# Mutations in an antibody Fv directed at ribosomal protein L30

The target is protein L30 of the 50S ribosomal subunit, from Gemmatimonadota.

Target sequence: MARNPVVGRQGPGHRAATIPAESEAKTLDVRQTRSSIGHPDTMRRTLRALGIRHHQQTVRVTNTESIRGMLYKVRHLIEVTPA

Its site combines a helical stretch that carries arginines, the following histidine- and arginine-bearing loop, and a neighboring hydrophobic patch. The binder is an antibody Fv with a heavy and a light chain, each numbered sequentially.

Starting design: VH: QVQLKESGPGILQPSQTLSLTCSFSGFSDSDLKEGPSWIRQPSGKGLEWLAHIYVTDRESYNPSLKSRLKISKDTSNNQVFLKITSVDTADTATYYCVQGGMQYWGQGTSVTVSS VL: DIVLTQSPGSLAVSLGQRATISCRASESVDYDGVNWLHWYQQKPGQPPKLLIYRASNRASGIPDRFSGSGSRTDFTLTINPVEADDVATYYCQQDVDDPDTFGAGTKLEIK

Co-folded model of the target and the binder:
């Protein structure tokens, strides 16, 4: 059985999110921009734990080390901007 | 083995503040990241979601009750709390603490607001 | 708020027969290809117990005579065959959007 290919992941408009350093922003806006279909359930659980329950929802989080770890886990499904 | 236990005052009078405590243990980190919720159920009636607190410390409330609710947590003691201000007889119910996205429920604590 | 309407409010079913319980959502509970609609069983004096999560997945320890189906706004819990131990109230619940909401419940009795 073929694995789900990572199509467009390396394309210009389809990169993993860059998570600003704490020195660049104390607070971040996080939005899910890609579907979690075909991804492990742990990534869906991480999105929900961050407070993102549906596509295009933006949540504001504090740029702590713990939160950065969670964002890193789902970096290919989200967009992160300084808030 | 996971454990959830609610505790509360049992009986209150109207206008008082209801304070509830949920103590928990044995949960995996992934279940704890879901964050806890409070649900209530008046005797013989349906279930009503009250509040949730996220791992990010954001709080979410039932909008019809939001002005009277406060959820909080004490991570070092594995506890989560709910306060409901200005209670009346309509707040009489069994109150449940839940974890793991409502997979795990406590036994509930009965609260009666007597007039 | 997403309103969940369960039907019927109660039903009586003979042992060994099929019970069918409906839950209709006022808005789609489909997000990202997943239907965030769950089913619980509650017996008197006990907390609710999760039966089915995300429309069709049995929770751990739930026998396969319990099944869930449906998508978007229309969902069904099926119990086949019904056993005496199934006398309870059944609730659907959604967590696709805040606030989390429950249906009003369906009481199942053995006739």
């Amino acid at each position: 059985m073929a694995r789900n290919p990572v199509v467009g992941r390396q394309g210009p408009g389809h990169r993993a999110a860059t998570i600003p350093a704490e020195s660049e922003a104390k607070t971040l806006d996080v939005r899910q921009t890609r579907s979690s279909i075909g991804h492990p359930d742990t990534m869906r659980r991480t999105l929900r734990a961050l407070g993102i329950r549906h596509h295009q929802q933006t949540v504001r989080v504090t740029n702590t080390e713990s939160i950065r770890g969670m964002l890193y886990k789902v970096r290919h499904l989200i967009e992160v901007t300084p808030a | 083995q996971v454990q959830l236990k609610e505790s509360g005052p049992g009986i209150l009078q109207p206008s008082q503040t209801l304070s509830l405590t949920c103590s928990f243990s044995g949960f995996s980190d992934s279940d704890l990241k879901e964050g806890p919720s409070w649900i209530r159920q008046p005797s013989g009636k349906g279930l009503e979601w009250l509040a949730h607190i996220y791992v990010t410390d954001r709080e979410s409330y039932n909008p019809s009750l939001k002005s009277r609710l406060k959820i909080s947590k004490d991570t070092s003691n594995n506890q989560v709390f709910l306060k409901i201000t200005s209670v009346d007889t309509a707040d009489t119910a069994t109150y449940y603490c839940v974890q793991g996205g409502m997979q795990y429920w406590g036994q509930g604590t009965s609260v009666t607001v007597s007039s | 708020d997403i309103v969940l309407t369960q039907s019927p409010g109660s039903l009586a079913v003979s042992l060994g027969q099929r019970a069918t319980i409906s839950c209709r959502a006022s808005e789609s509970v489909d997000y990202d290809g997943v239907n965030w609609l769950h089913w619980y069983q509650q017996k008197p004096g006990q907390p609710p117990k999760l039966l089915i999560y995300r429309a069709s997945n049995r929770a751990s320890g739930i026998p396969d005579r319990f099944s869930g189906s449906g998508s978007r706004t229309d969902f069904t819990l099926t119990i086949n065959p019904v056993e005496a131990d199934d006398v309870a109230t059944y609730y659907c619940q959604q967590d696709v959007d805040d606030p989390d909401t429950f249906g009003a419940g369906t009481k199942l009795e053995i006739k």

Target R44, R45 and R48 lie on the helix, and G51 through H55 in the loop. Target A49, L50, V61, I67 and M70 form the hydrophobic patch. Every structure and outcome here is a computer prediction of binding, and none has been measured. Each trial mutates the best design so far, the incumbent, and is compared with it.

## Trial 1: light R to N at position 54

Upon mutation of light R to N at position 54, the complex is predicted to form about as readily. In CDR-L2, light R54 makes a salt bridge with target D41, whereas the shorter, neutral asparagine finds no stable partner. The bridge therefore appears to contribute little. The starting design remains the incumbent.

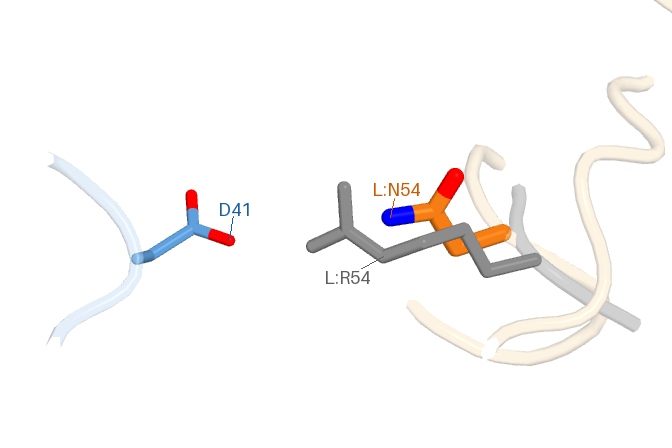
Light R to N at position 54 beside target D41, with the old side chain gray, the new one orange and target residues blue. Each close-up shows one of several predicted models, with close polar atoms joined by dashes; the description keeps to bonds found in a majority of the models.

## Trial 2: heavy D to S at position 31, light W to E at position 36

With heavy D to S at position 31 and light W to E at position 36, predicted affinity stays about level. Heavy D31, in CDR-H1, only grazes target R45, and serine makes no lasting contact. Light W36, a framework residue, rests against target R48, while glutamate forms salt bridges with both R44 and R48.

Elsewhere, light R54 comes close to the like-charged target R44. The new bridges may merely offset that repulsion and the lost aromatic surface. Neither mutation is kept.

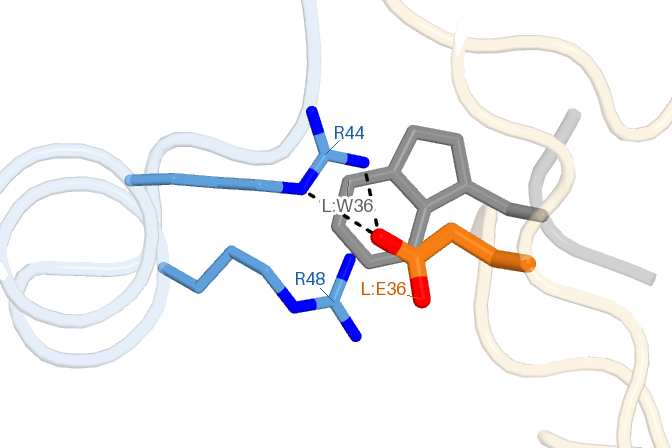
Light W to E at position 36, with target R44 and R48.

## Trial 3: light D to V at position 98 and D to Y at position 100

Introducing light D to V at position 98 and D to Y at position 100 sharply lowers predicted affinity. Both CDR-L3 aspartates form salt bridges with target R53. With neutral side chains in their place, the model cannot dock the binder reliably. Negative charge around R53 probably anchors the complex, although the paired change does not show which aspartate matters more. The incumbent stands.

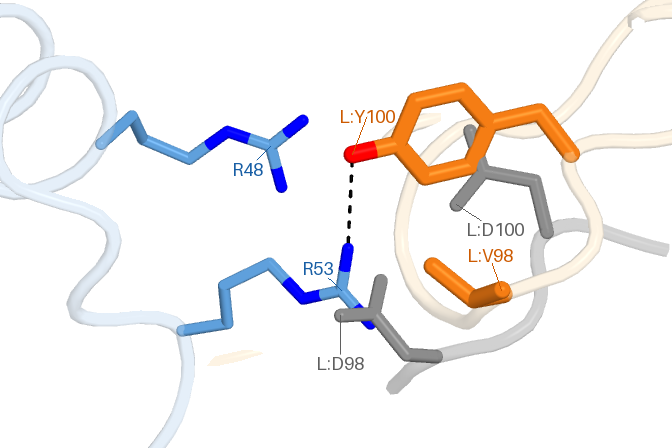
Light D to V at position 98 and D to Y at position 100, with target R48 and R53.

## Trial 4: light W to Y at position 36

Upon mutation of light W to Y at position 36, the modelled complex forms more readily. Tyrosine lies against target R48 just as tryptophan does, so the contacts do not explain the gain. Either ring can pair with an arginine, and the smaller, more polar one may fit this charged surface better. This variant becomes the incumbent.

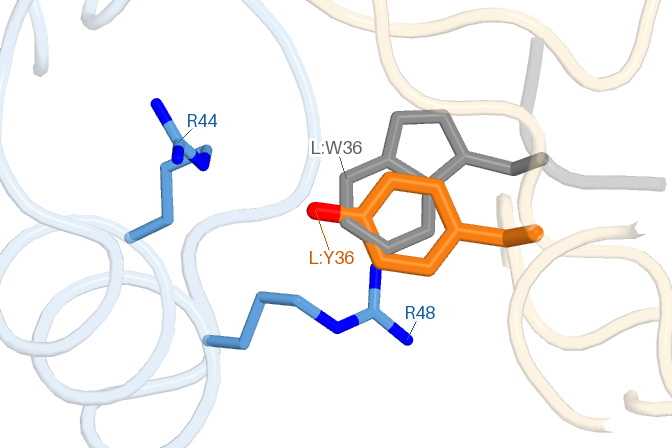
Light W to Y at position 36, with target R44 and R48.

## Trial 5: light Y to P at position 31

In the event of light Y to P at position 31, affinity will probably fall steeply. This CDR-L1 tyrosine hydrogen-bonds to target Q32 and to the backbone of H54 and H55, and it nestles against R53, H54 and H55. The proline variant has no dependable bound structure. Proline lacks both the reach and the hydrogen-bonding group of tyrosine, and it may also distort the CDR. The mutation is dropped.

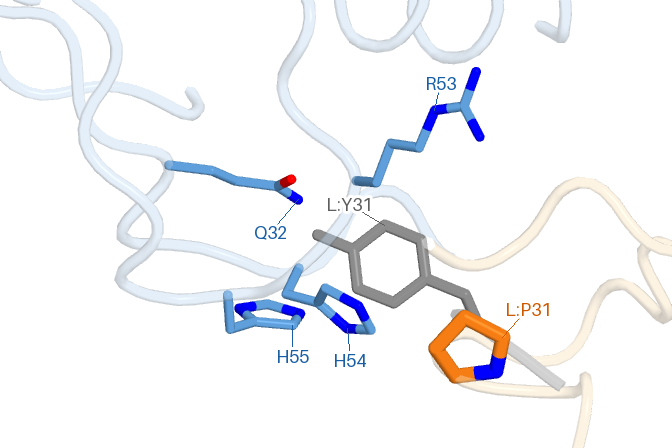
Light Y to P at position 31, laid onto the earlier design's pose, with target Q32, R53, H54 and H55.

## Trial 6: light D to E at position 98

Introducing light D to E at position 98 leaves predicted affinity essentially unchanged. Glutamate preserves the salt bridge with target R53, and its longer chain also leans on that arginine. Together with trial 3, this suggests that charge matters more here than length. The incumbent keeps D98.

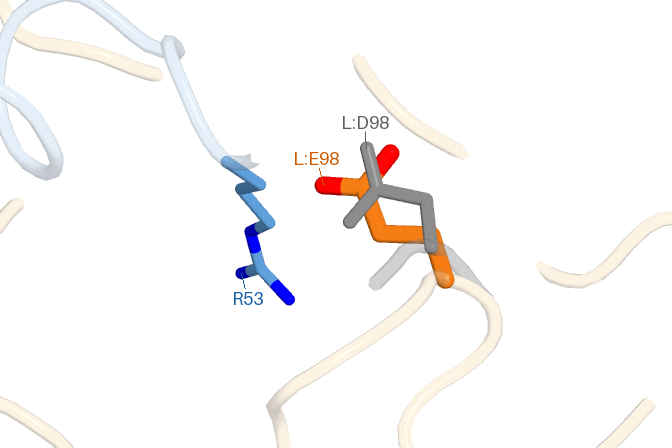
Light D to E at position 98, with target R53.

## Trial 7: heavy K to M at position 33, light D to N at position 97

Upon mutation of heavy K to M at position 33 and light D to N at position 97, the complex is predicted to form more readily. Heavy K33, in CDR-H1, touches target M70 but holds its positive charge near target K73. Methionine removes that repulsion and contacts R45 and A49 as well as M70. In CDR-L3, light N97 retains the aspartate's hydrogen bond to target H54, with less packing. Heavy S30 also gains a backbone hydrogen bond to target R45.

A neutral, hydrophobic side chain beside the patch is a plausible source of the gain, but neither mutation is tested alone. Both enter the incumbent.

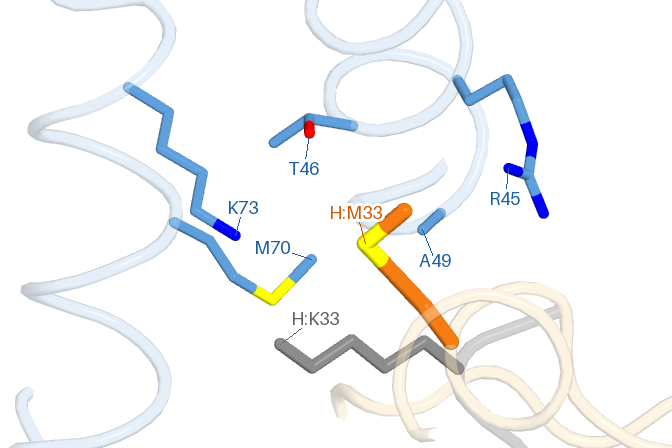
Heavy K to M at position 33, with target R45, T46, A49, M70 and K73.

## Trial 8: heavy Y to R at position 54

With heavy Y to R at position 54, affinity is expected to drop sharply. This CDR-H2 tyrosine covers target G51 and hydrogen-bonds to R53. The arginine variant cannot be placed on the target with confidence. A flat ring suits the exposed backbone of a glycine, whereas arginine probably brings an unwelcome positive charge toward R53. The tyrosine stays.

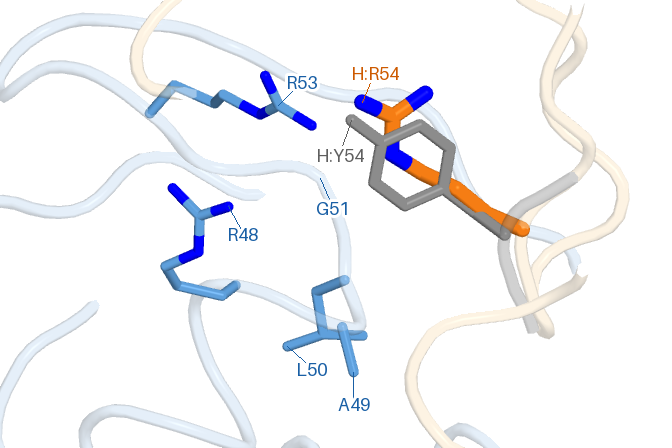
Heavy Y to R at position 54, with target R48, A49, L50, G51 and R53.

## Trial 9: heavy S to N at position 30 and Y to K at position 54

Introducing heavy S to N at position 30 and Y to K at position 54 greatly lowers predicted affinity. In the incumbent, heavy S30 makes a backbone hydrogen bond with target R45, and heavy Y54 meets G51 and R53. The variant's binding mode is uncertain. Lysine, like arginine, replaces the ring with a positive charge, so it is the likelier cause, though the asparagine may contribute. Both mutations are discarded.

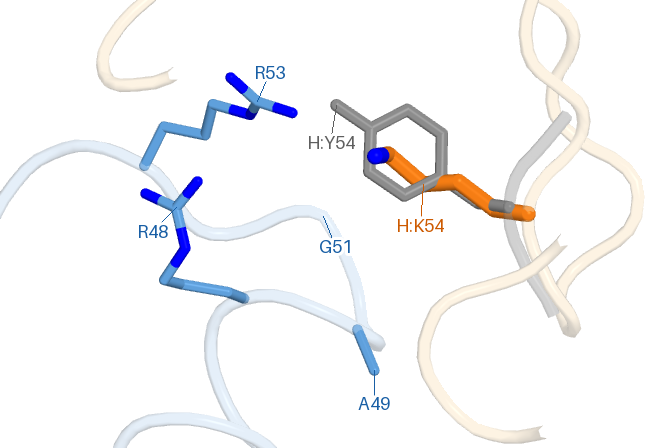
Heavy Y to K at position 54, with target R48, A49, G51 and R53.

## Trial 10: heavy R to E at position 58, light Y to V at position 31

Upon mutation of heavy R to E at position 58 and light Y to V at position 31, the modelled complex forms far less readily. Heavy R58, in CDR-H2, only brushes target G51, while light Y31 engages Q32 and the loop from R53 to H55. No trustworthy pose emerges for the variant. Valine, like proline, is short and has no polar group, which points to the loss of Y31, but the charge reversal cannot be excluded. The incumbent is unchanged.

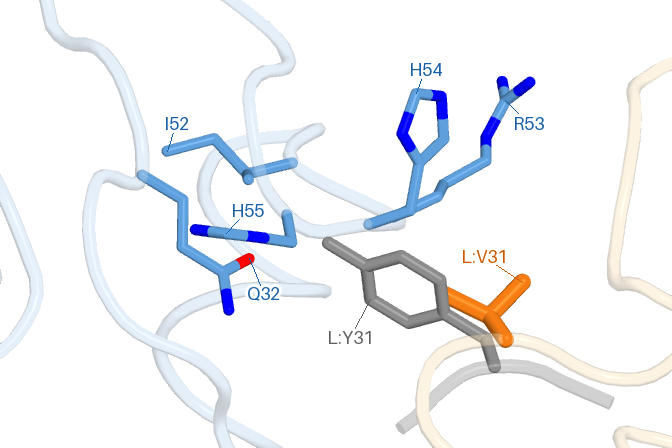
Light Y to V at position 31, with target Q32, I52, R53, H54 and H55.

## Trial 11: heavy S to R at position 30 and D to E at position 31

In the event of heavy S to R at position 30 and D to E at position 31, affinity will probably stay put. Heavy R30 trades the backbone hydrogen bond with target R45 for packing against it, with like charges close together. Heavy E31 loses the aspartate's marginal contact with R45. This edge of CDR-H1 seems permissive, perhaps because solvent screens the charges. Neither mutation is carried forward.

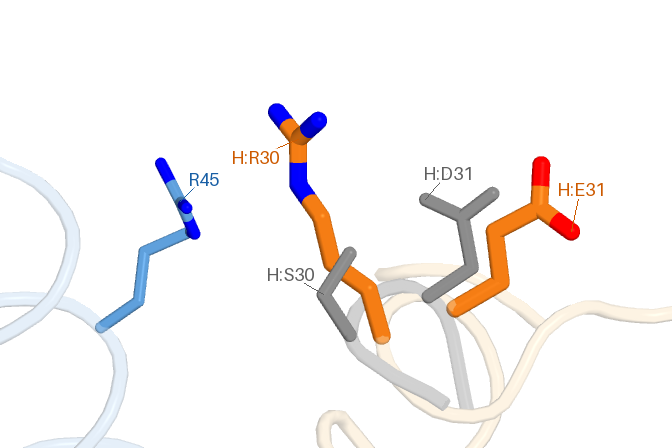
Heavy S to R at position 30 and D to E at position 31, with target R45.

## Trial 12: light Y to H at position 31 and N to R at position 97

Introducing light Y to H at position 31 and N to R at position 97 keeps predicted affinity about the same. Histidine reproduces much of the tyrosine's role, hydrogen-bonding to target Q32 and the backbone of R53 and H55 while lying against R53 and H54. Light R97 keeps the hydrogen bond to target H54 and adds packing. Heavy CDR-H1 meanwhile loses contacts with target R45 and M70.

Set beside proline and valine, histidine suggests that light position 31 needs a ring that can hydrogen-bond. The incumbent is retained.

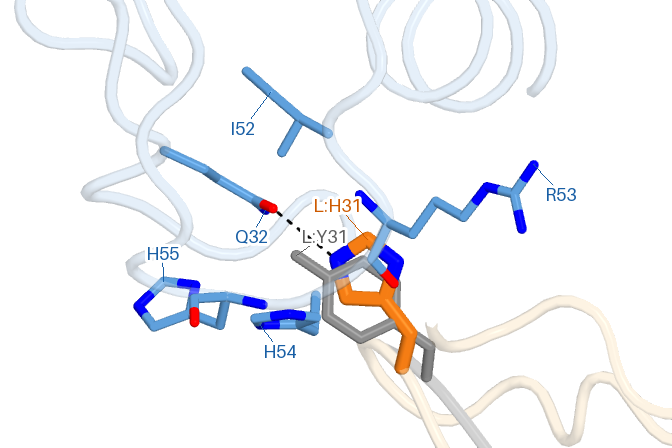
Light Y to H at position 31, with target Q32, I52, R53, H54 and H55.

## Trial 13: heavy Q to R at position 103, light D to Y at position 30

Upon mutation of heavy Q to R at position 103 and light D to Y at position 30, the complex is predicted to form more readily. Heavy position 103, in CDR-H3, makes no persistent target contact with either side chain. Light D30, in CDR-L1, makes none either, and tyrosine only skims target I37.

Nearby, light Y31 gains a hydrogen bond to the backbone of target H54, and light D32 loses one to H55. Light R54 also approaches the like-charged target R45. These small shifts do not clearly account for the gain or assign it to either mutation. Both join the incumbent.

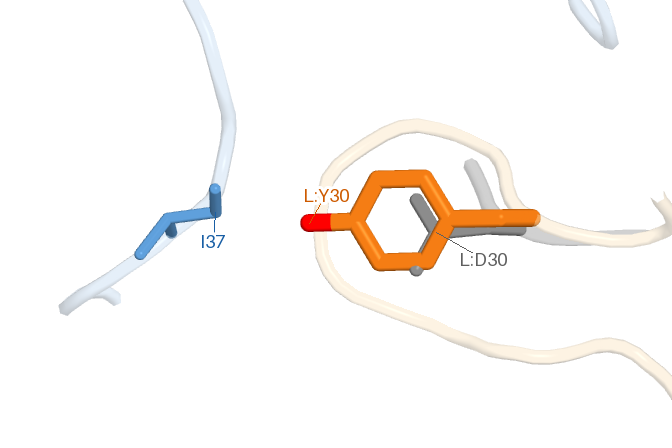
Light D to Y at position 30, with target I37.

## Trial 14: heavy Y to R at position 54

With heavy Y to R at position 54 in the current incumbent, affinity is expected to decrease greatly. This time the model yields a pose. Arginine still covers target G51, but the tyrosine's hydrogen bond to R53 gives way to a close approach of like charges. Other contacts rearrange: heavy M33 leaves target M70, and heavy E34 switches its salt bridge from target R45 to R48. The pose supports the repulsion inferred in trials 8 and 9, and the mutation is rejected.

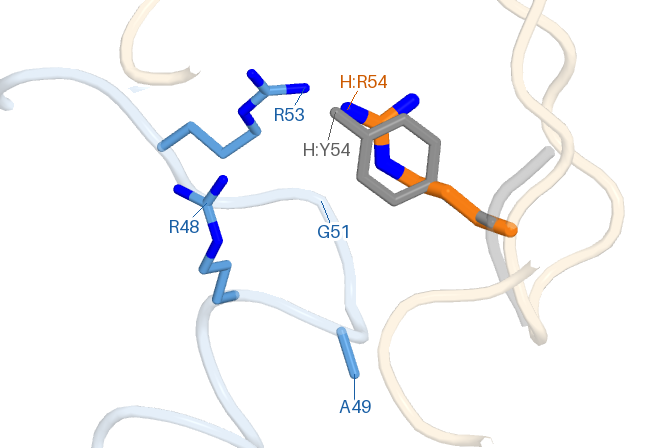
Heavy Y to R at position 54, with target R48, A49, G51 and R53.

## Trial 15: light V to Y at position 34

Introducing light V to Y at position 34 raises predicted affinity. Both side chains at this CDR-L1 position contact target R44, but tyrosine offers the arginine a broad aromatic face. Light Y36 gains a hydrogen bond to R44, and light R54 now lies against it too.

The heavy chain loses the interactions of S30 and E34 with target R45, along with a hydrogen bond from R58 to the backbone of target G51. Fuller enclosure of R44 apparently outweighs these losses. The variant becomes the incumbent.

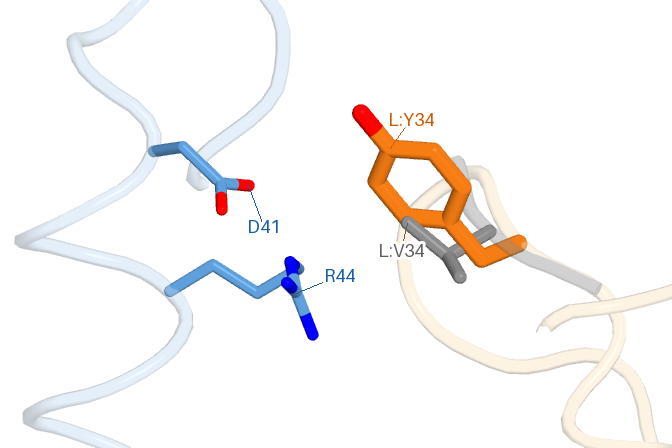
Light V to Y at position 34, with target D41 and R44.

## The final design

The trial 15 variant is the best overall, with a confidently modelled interface and much better predicted binding than the start. Its heavy chain carries K to M at position 33 and Q to R at position 103. Its light chain carries D to Y at position 30, V to Y at position 34, W to Y at position 36 and D to N at position 97.

Final design: VH: QVQLKESGPGILQPSQTLSLTCSFSGFSDSDLMEGPSWIRQPSGKGLEWLAHIYVTDRESYNPSLKSRLKISKDTSNNQVFLKITSVDTADTATYYCVQGGMRYWGQGTSVTVSS VL: DIVLTQSPGSLAVSLGQRATISCRASESVYYDGYNYLHWYQQKPGQPPKLLIYRASNRASGIPDRFSGSGSRTDFTLTINPVEADDVATYYCQQDVNDPDTFGAGTKLEIK

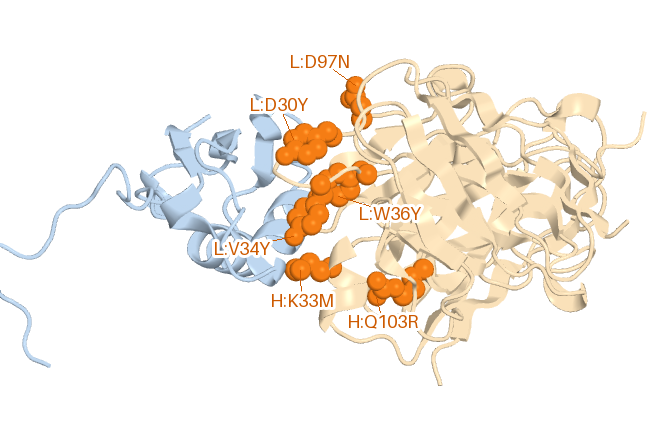
The whole final complex, with the target pale blue, the binder pale orange and side chains that differ from the start as orange spheres.

## What the target asks of a binder

At the target loop, the predictions favor a hydrogen-bonding ring at light 31, tyrosine over G51 at heavy 54, and acidic residues facing R53 at light 98 and 100. Along the helix, they favor tyrosines at light 34 and 36 against R44 and R48. At the hydrophobic patch, they lean toward methionine at heavy 33, though the evidence comes from a paired mutation.

Heavy V55 and T56 also cover that patch, light D32 hydrogen-bonds to target Q32, S35 and S36, and light D95 forms a salt bridge with target R48. These contacts persist from start to finish, but no trial tests them.

The changes to avoid are a positive charge at heavy 54, a short nonpolar side chain at light 31, and removal of both acids at light 98 and 100. Although the site is basic, adding salt bridges does not by itself ensure a predicted gain. The models favor keeping the acids at target R53 while presenting aromatic rings to R44 and R48.